# Side-chain replacements in a minibinder against a heavy-metal-associated domain

The target was a heavy-metal-associated domain-containing protein from Bacillaceae.

Target sequence: MNAALITRIISIENMDKGDEERLNQALNDVWGVRKVKLNPKNGEAVISFDEDAASFMDFEQAIKDCGYNILSADQ

Starting binder sequence: MSEVEKKIEEAIELFEEILEIFTGLVEFLRENRGSLEEKQALRRLIREAKRELKKLFDKYEEYITEEFYERIDRLFSEMTKDQEYLFSN

All structures and outcomes were computed, and none was measured experimentally.

## Arg43Asn

The Arg43Asn variant scored level with the starting design, which remained the baseline. In binder helix 2, Arg43 had rested against target Met57, which the shorter asparagine only grazed. A hydrogen bond from binder Gln83 to target Asp58 also disappeared, so neither contact seemed essential in this setting.

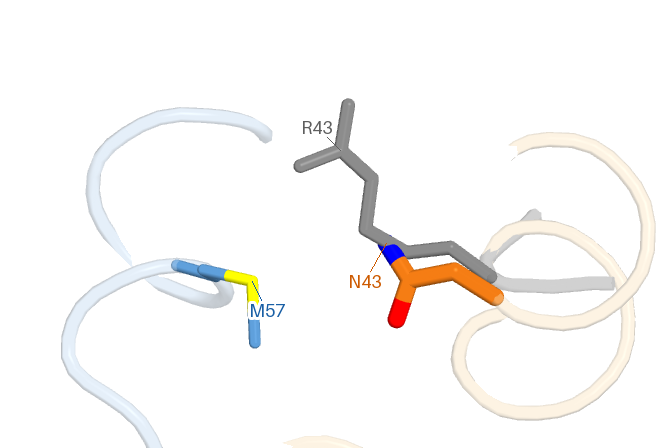
Arg43Asn beside target Met57, with the old side chain in gray, the new one in orange and the target residue in blue. Throughout, dashed lines are the polar contacts of just the one model drawn; the text counts only contacts that most of the models share.

## Phe76Ile

Replacing Phe76 with isoleucine gave a variant that scored far below the baseline. The phenyl ring, on binder helix 3, had packed against target Trp31, and with isoleucine the binder could not be placed reliably. A β-branched side chain may have fitted poorly beside the indole.

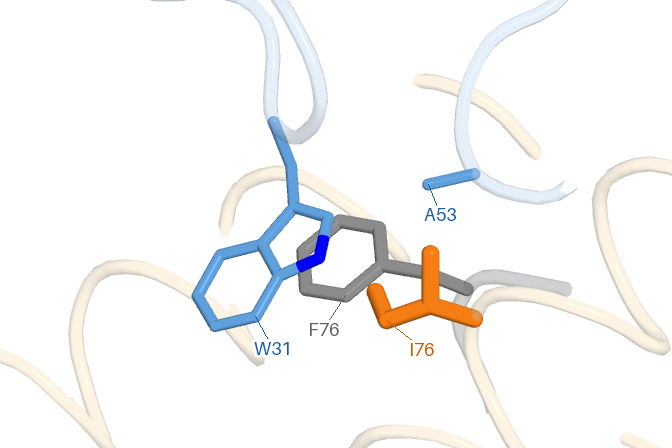
Phe76Ile with target Trp31 and Ala53.

## Arg51Leu and Asp58Pro

Together, Arg51Leu and Asp58Pro in helix 2 scored far below the baseline, with no dependable model of the complex. Binder Arg51 had formed a salt bridge with target Asp65, while binder Asp58 had lain near the like-charged target Asp29. Any relief of that repulsion was probably outweighed by the lost bridge, a proline-disrupted helix, or both.

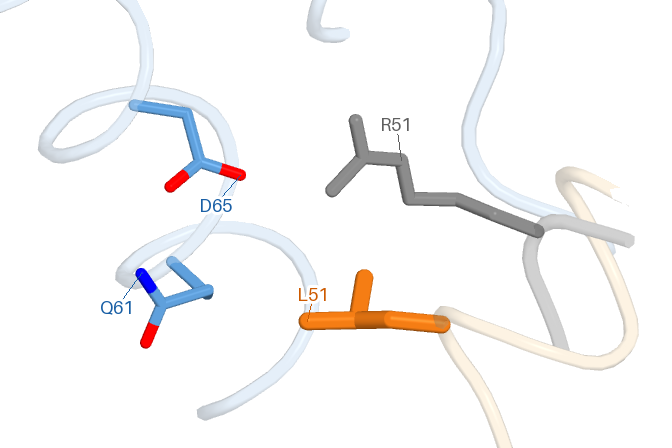
Arg51Leu with target Gln61 and Asp65.

## Ile72Met and Asp73Met

The helix 3 variant carrying Ile72Met and Asp73Met scored far below the baseline. Binder Ile72 had pressed against target Trp31, which binder Asp73 only just reached. The new binding arrangement was uncertain, so the contacts did not reveal which methionine was responsible.

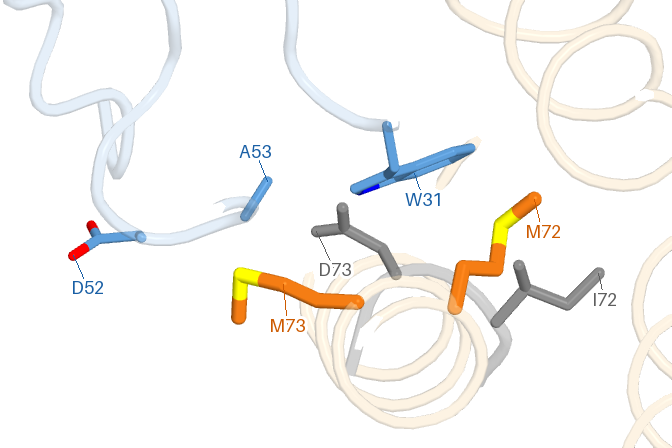
Ile72Met and Asp73Met near target Trp31, Asp52 and Ala53.

## Lys54Tyr and Ser77Asn

With Lys54Tyr and Ser77Asn, the design scored far below the baseline and had no well-defined position on the target. Lys54 in helix 2 had lain against target Trp31, and Ser77 in helix 3 had hydrogen-bonded to the backbone of target Asp52. Either bulkier replacement could have crowded the interface.

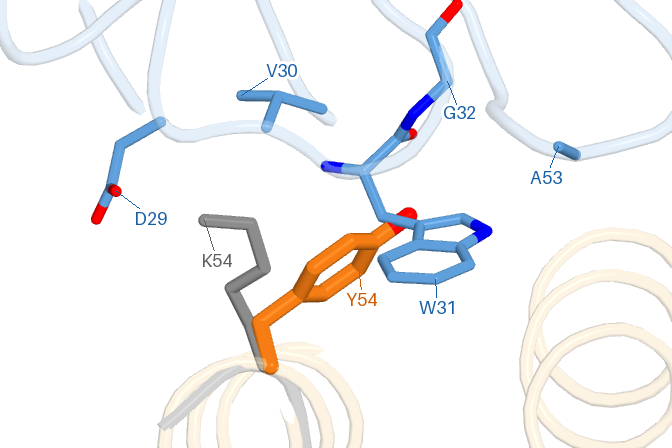
Lys54Tyr overlaid on the earlier design's pose, with target Asp29, Val30 and Trp31.

## Lys50His and Gln83His

The pair Lys50His and Gln83His scored far below the baseline. Both original residues had engaged target Asp58, Lys50 through a salt bridge from helix 2 and Gln83 through a hydrogen bond from helix 3. No reliable complex emerged, perhaps because histidine, being mostly neutral and less flexible, served that carboxylate poorly.

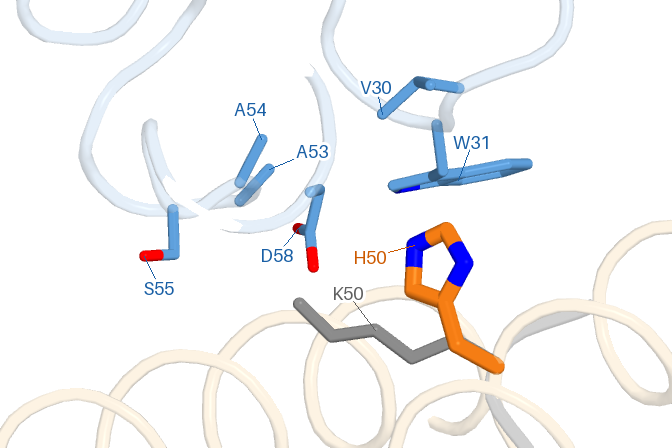
Lys50His superimposed on the earlier design's pose, near target Trp31, Ser55 and Asp58.

## Arg47Ser

The Arg47Ser variant scored above the baseline and took its place. In helix 2, Arg47 had packed against target Gln61 and paired with target Asp65, whereas serine hydrogen-bonded to target Asp58. Binder Lys50, Arg51 and Asp73 gained packing against target Asp58, Asp65 and Trp31, respectively. Binder Thr80 lost its packing with target Ser55, and binder Gln83 its bond to target Asp58. The smaller side chain may have let its neighbours settle closer, making up for the salt bridge.

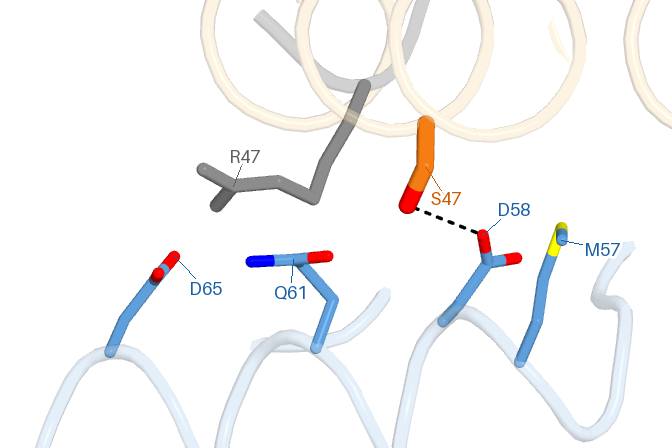
Arg47Ser with target Met57, Asp58, Gln61 and Asp65.

## Lys54Tyr

Introduced alone, Lys54Tyr scored far below the new baseline. The lysine had hydrogen-bonded to the backbone of target Asp29 and packed along target Asp29 and Trp31. Tyrosine left the binder's placement uncertain, suggesting that a rigid ring could not stand in for a slender, positively charged chain.

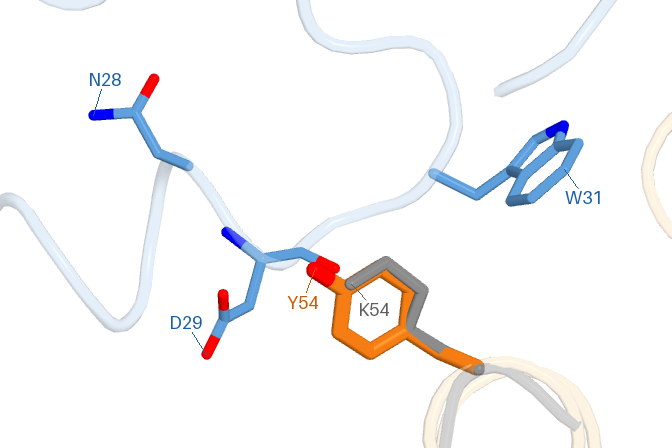
Lys54Tyr overlaid on the earlier design's pose, with target Asn28, Asp29 and Trp31.

## Asp73Tyr and Thr80Ile

Combining Asp73Tyr and Thr80Ile in helix 3 produced a variant that scored below the baseline. Binder Asp73 had contacted target Trp31, while binder Thr80 had lain across target Asp52, Ala53 and Ala54, hydrogen-bonding to the backbone of Ala53. Added bulk or the missing threonine hydroxyl might have been responsible, but the model was too uncertain to tell.

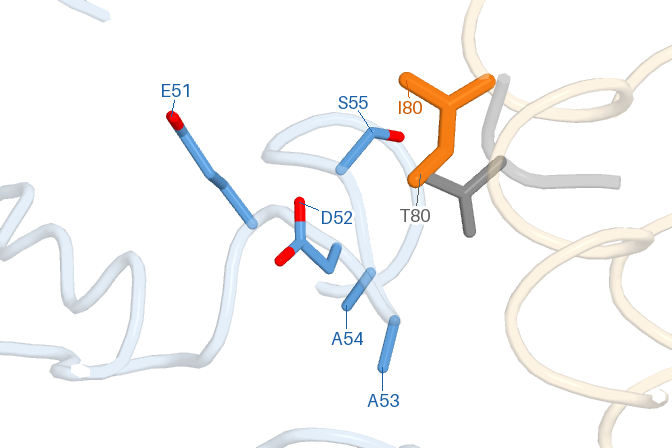
Thr80Ile beside target Asp52, Ala53 and Ala54.

## Arg43Asn and Phe76Gln

The variant with Arg43Asn and Phe76Gln scored far above the baseline, and both replacements were carried forward. Binder Asn43 only brushed target Met57 and Gln61, while Gln76 packed against target Trp31 as phenylalanine had. The binder shifted, bringing its Ser47 against target Gln61 and its Arg51 against target Asp29 and Val30. It gave up the Lys54 bond to the target Asp29 backbone, along with the packing of Asp73 against target Trp31 and of Thr80 against target Asp52. The flexible glutamine may have permitted a better seating of helix 2, although this variant alone did not separate the two replacements.

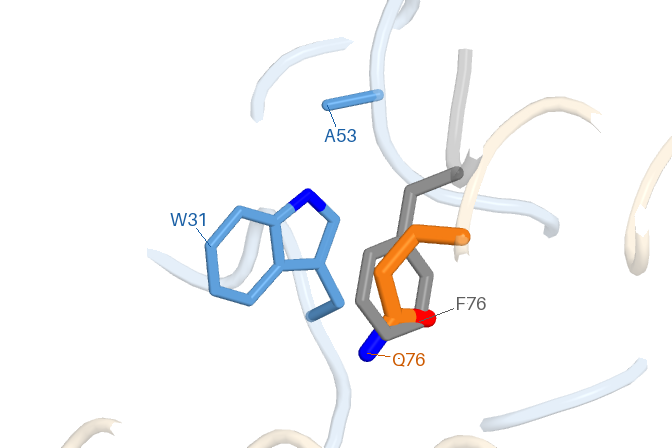
Phe76Gln with target Trp31 and Ala53.

## Gln76Phe

The reversal Gln76Phe, with Asn43 retained, scored far below the baseline. Phenylalanine still met target Trp31, but the binder moved, and its Ser77 and Thr80 bonded to the target backbone at Asp52 and Ala53. Meanwhile, binder Arg44 lost its packing against target Gln61 and its salt bridge to target Asp65, and binder Arg51 left target Asp29. This comparison isolated Gln76 as important, probably through its effect on the position of helix 2.

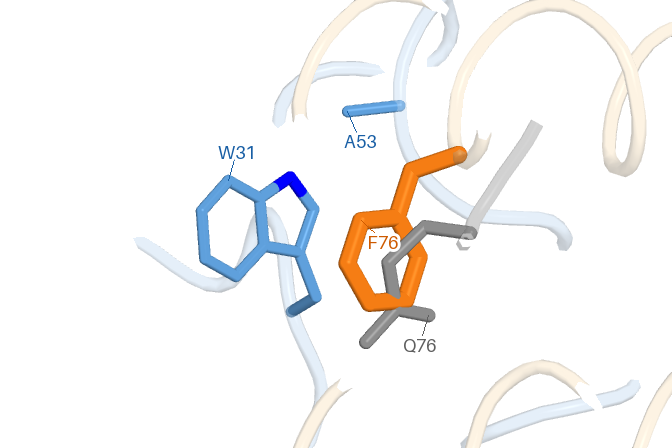
Gln76Phe beside target Trp31 and Ala53.

## Tyr69Glu

Changing Tyr69 to glutamate in helix 3 left the design scoring below the baseline. Tyrosine had packed against target Trp31, whereas glutamate made no lasting contact. Binder Glu48 also came near target Asp65, so charge repulsion may have added to the loss of aromatic packing.

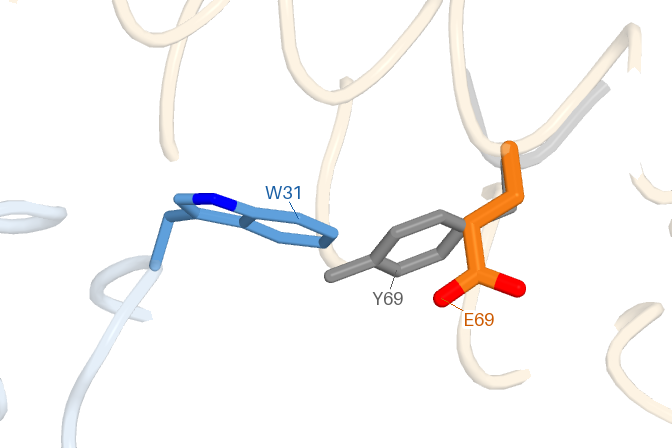
Tyr69Glu with target Trp31.

## Gln76Val

The Gln76Val replacement scored far below the baseline. Valine kept the contact with target Trp31 and added target Ala53, but binder Lys50 no longer packed against target Asp58, nor binder Arg51 against target Asp29 and Val30. As with phenylalanine, a nonpolar residue here appeared to cost contacts along helix 2.

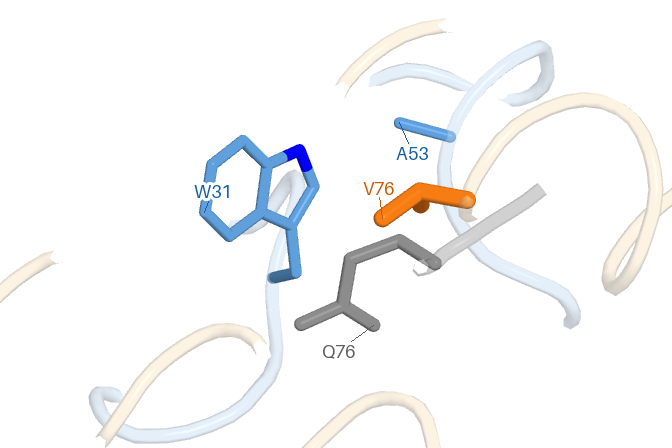
Gln76Val near target Trp31 and Ala53.

## Gln83Asn

Shortening Gln83 to asparagine gave a variant that scored far below the baseline. Glutamine had hydrogen-bonded to target Asp58, while asparagine, one methylene shorter, scarcely reached target Met57 and Asp58. Reach probably mattered in this arrangement, although earlier variants had lost the same bond without scoring lower.

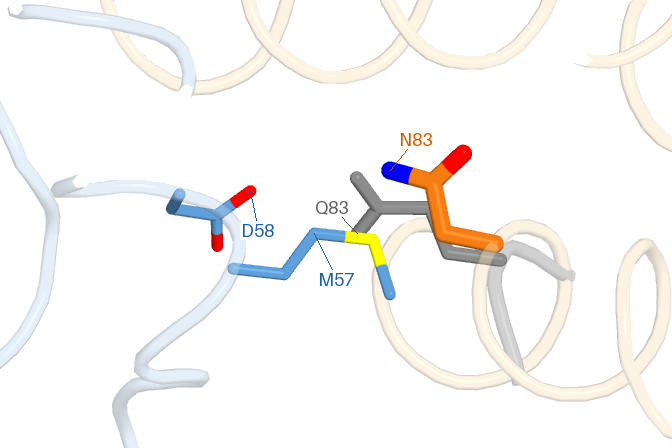
Gln83Asn with target Met57 and Asp58.

## Lys50Arg and Arg51Gln

The helix 2 replacements Lys50Arg and Arg51Gln together scored far below the baseline and yielded no trustworthy complex. Binder Lys50 had formed a salt bridge with target Asp58, and binder Arg51 had spanned target Asp29, Val30 and Ala62 while pairing with target Asp65. Lost charge and reach at position 51 were a plausible cause, as was the larger charged group at position 50.

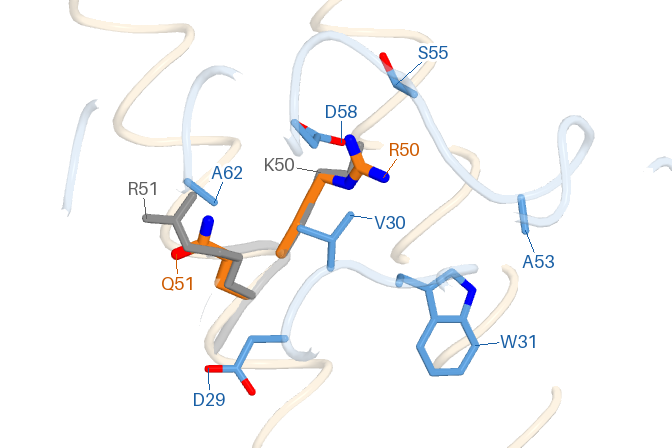
Lys50Arg and Arg51Gln overlaid on the earlier design's pose, with target Asp29, Val30, Asp58 and Ala62.

## Lys54Met and Phe87Asp

A variant bearing Lys54Met and Phe87Asp scored far below the baseline. Binder Lys54 had bonded to the backbone of target Asn28 and lain along target Asp29, Val30 and Trp31, while Phe87 in helix 3 had covered target Met57. Methionine lacks the amino group for that bond, and aspartate is a poor partner for a nonpolar side chain. Either could explain why the binder was no longer placed with confidence.

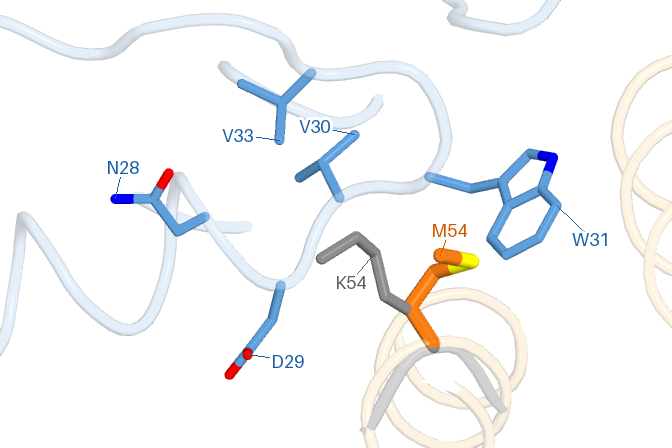
Lys54Met superimposed on the earlier design's pose, with target Asn28, Asp29, Val30 and Trp31.

## Lys55Gly and Tyr69Ile

With Lys55Gly and Tyr69Ile, the design scored below the baseline. Binder Lys55 had touched target Asp29 and binder Tyr69 had touched target Trp31, but neither new residue held a stable contact. Binder Arg51 also left target Val30, and new contacts from binder Asn43 and Thr80 evidently did not compensate. Glycine may additionally have loosened helix 2.

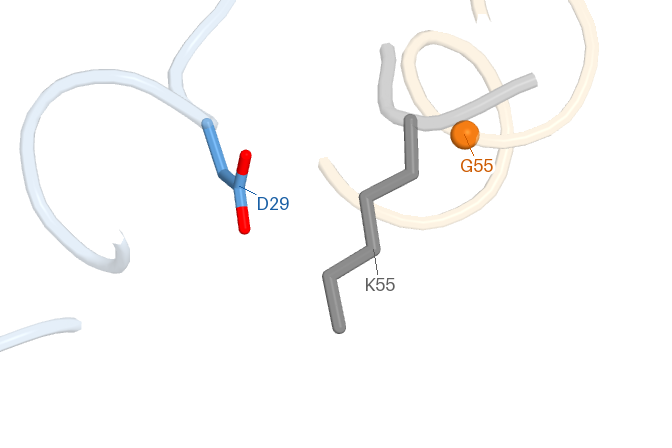
Lys55Gly beside target Asp29.

## Arg44Pro and Arg51Lys

The combination of Arg44Pro and Arg51Lys in helix 2 scored far below the baseline. Proline still touched target Gln61, but lysine found no consistent partner, and both salt bridges to target Asp65 vanished. The binder shifted, gaining contacts through its Asn43, Leu53 and Gln76 while its Lys50 and Lys54 lost some of theirs. Positive charge alone seemed insufficient to hold the contacts of position 51, although proline may also have distorted the helix.

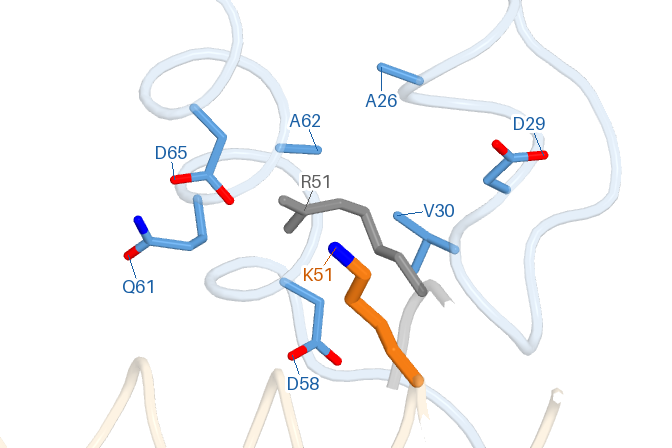
Arg51Lys with target Asp29, Val30, Ala62 and Asp65.

## Arg43Asn, Arg47Ser and Phe76Gln

The best design overall carried Arg43Asn, Arg47Ser and Phe76Gln. It scored far above the start, and its interface was predicted with confidence.

Final binder sequence: MSEVEKKIEEAIELFEEILEIFTGLVEFLRENRGSLEEKQALNRLISEAKRELKKLFDKYEEYITEEFYERIDRLQSEMTKDQEYLFSN

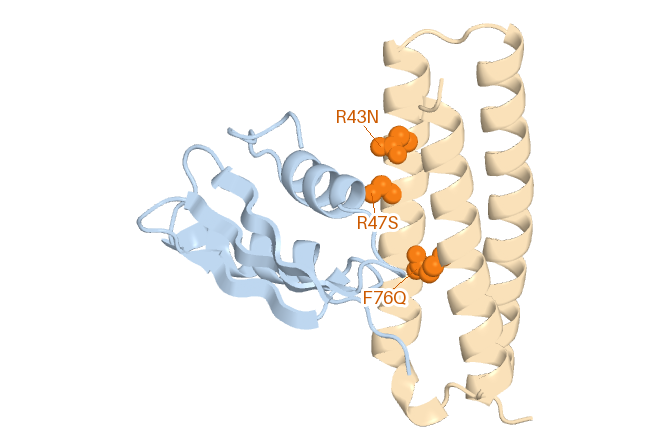
The whole final complex, with the target in pale blue, the binder in pale orange and the side chains that differ from the start as orange spheres.

The predictions favored long, positively charged side chains on binder helix 2, facing the target's acidic surface. Arg44 and Arg51 paired with target Asp65, Lys50 paired with target Asp58, and Lys54 ran along target Asn28 to Trp31. Among them, binder position 47 did better with a small, hydrogen-bonding serine than with another arginine.

Target Trp31 was best served by aromatic and aliphatic packing from binder Phe57, Tyr69 and Ile72, a hydrogen bond from binder Asp73, and a flexible, polar glutamine at position 76. Farther along helix 3, the favored design had a glutamine at 83, long enough to reach target Asp58, and a phenylalanine at 87 against target Met57.

The predictions disfavored phenylalanine, valine or isoleucine at binder position 76, tyrosine at 54, glutamate at 69 and asparagine at 83. They also argued against proline or glycine in helix 2, although these were tested only alongside other replacements.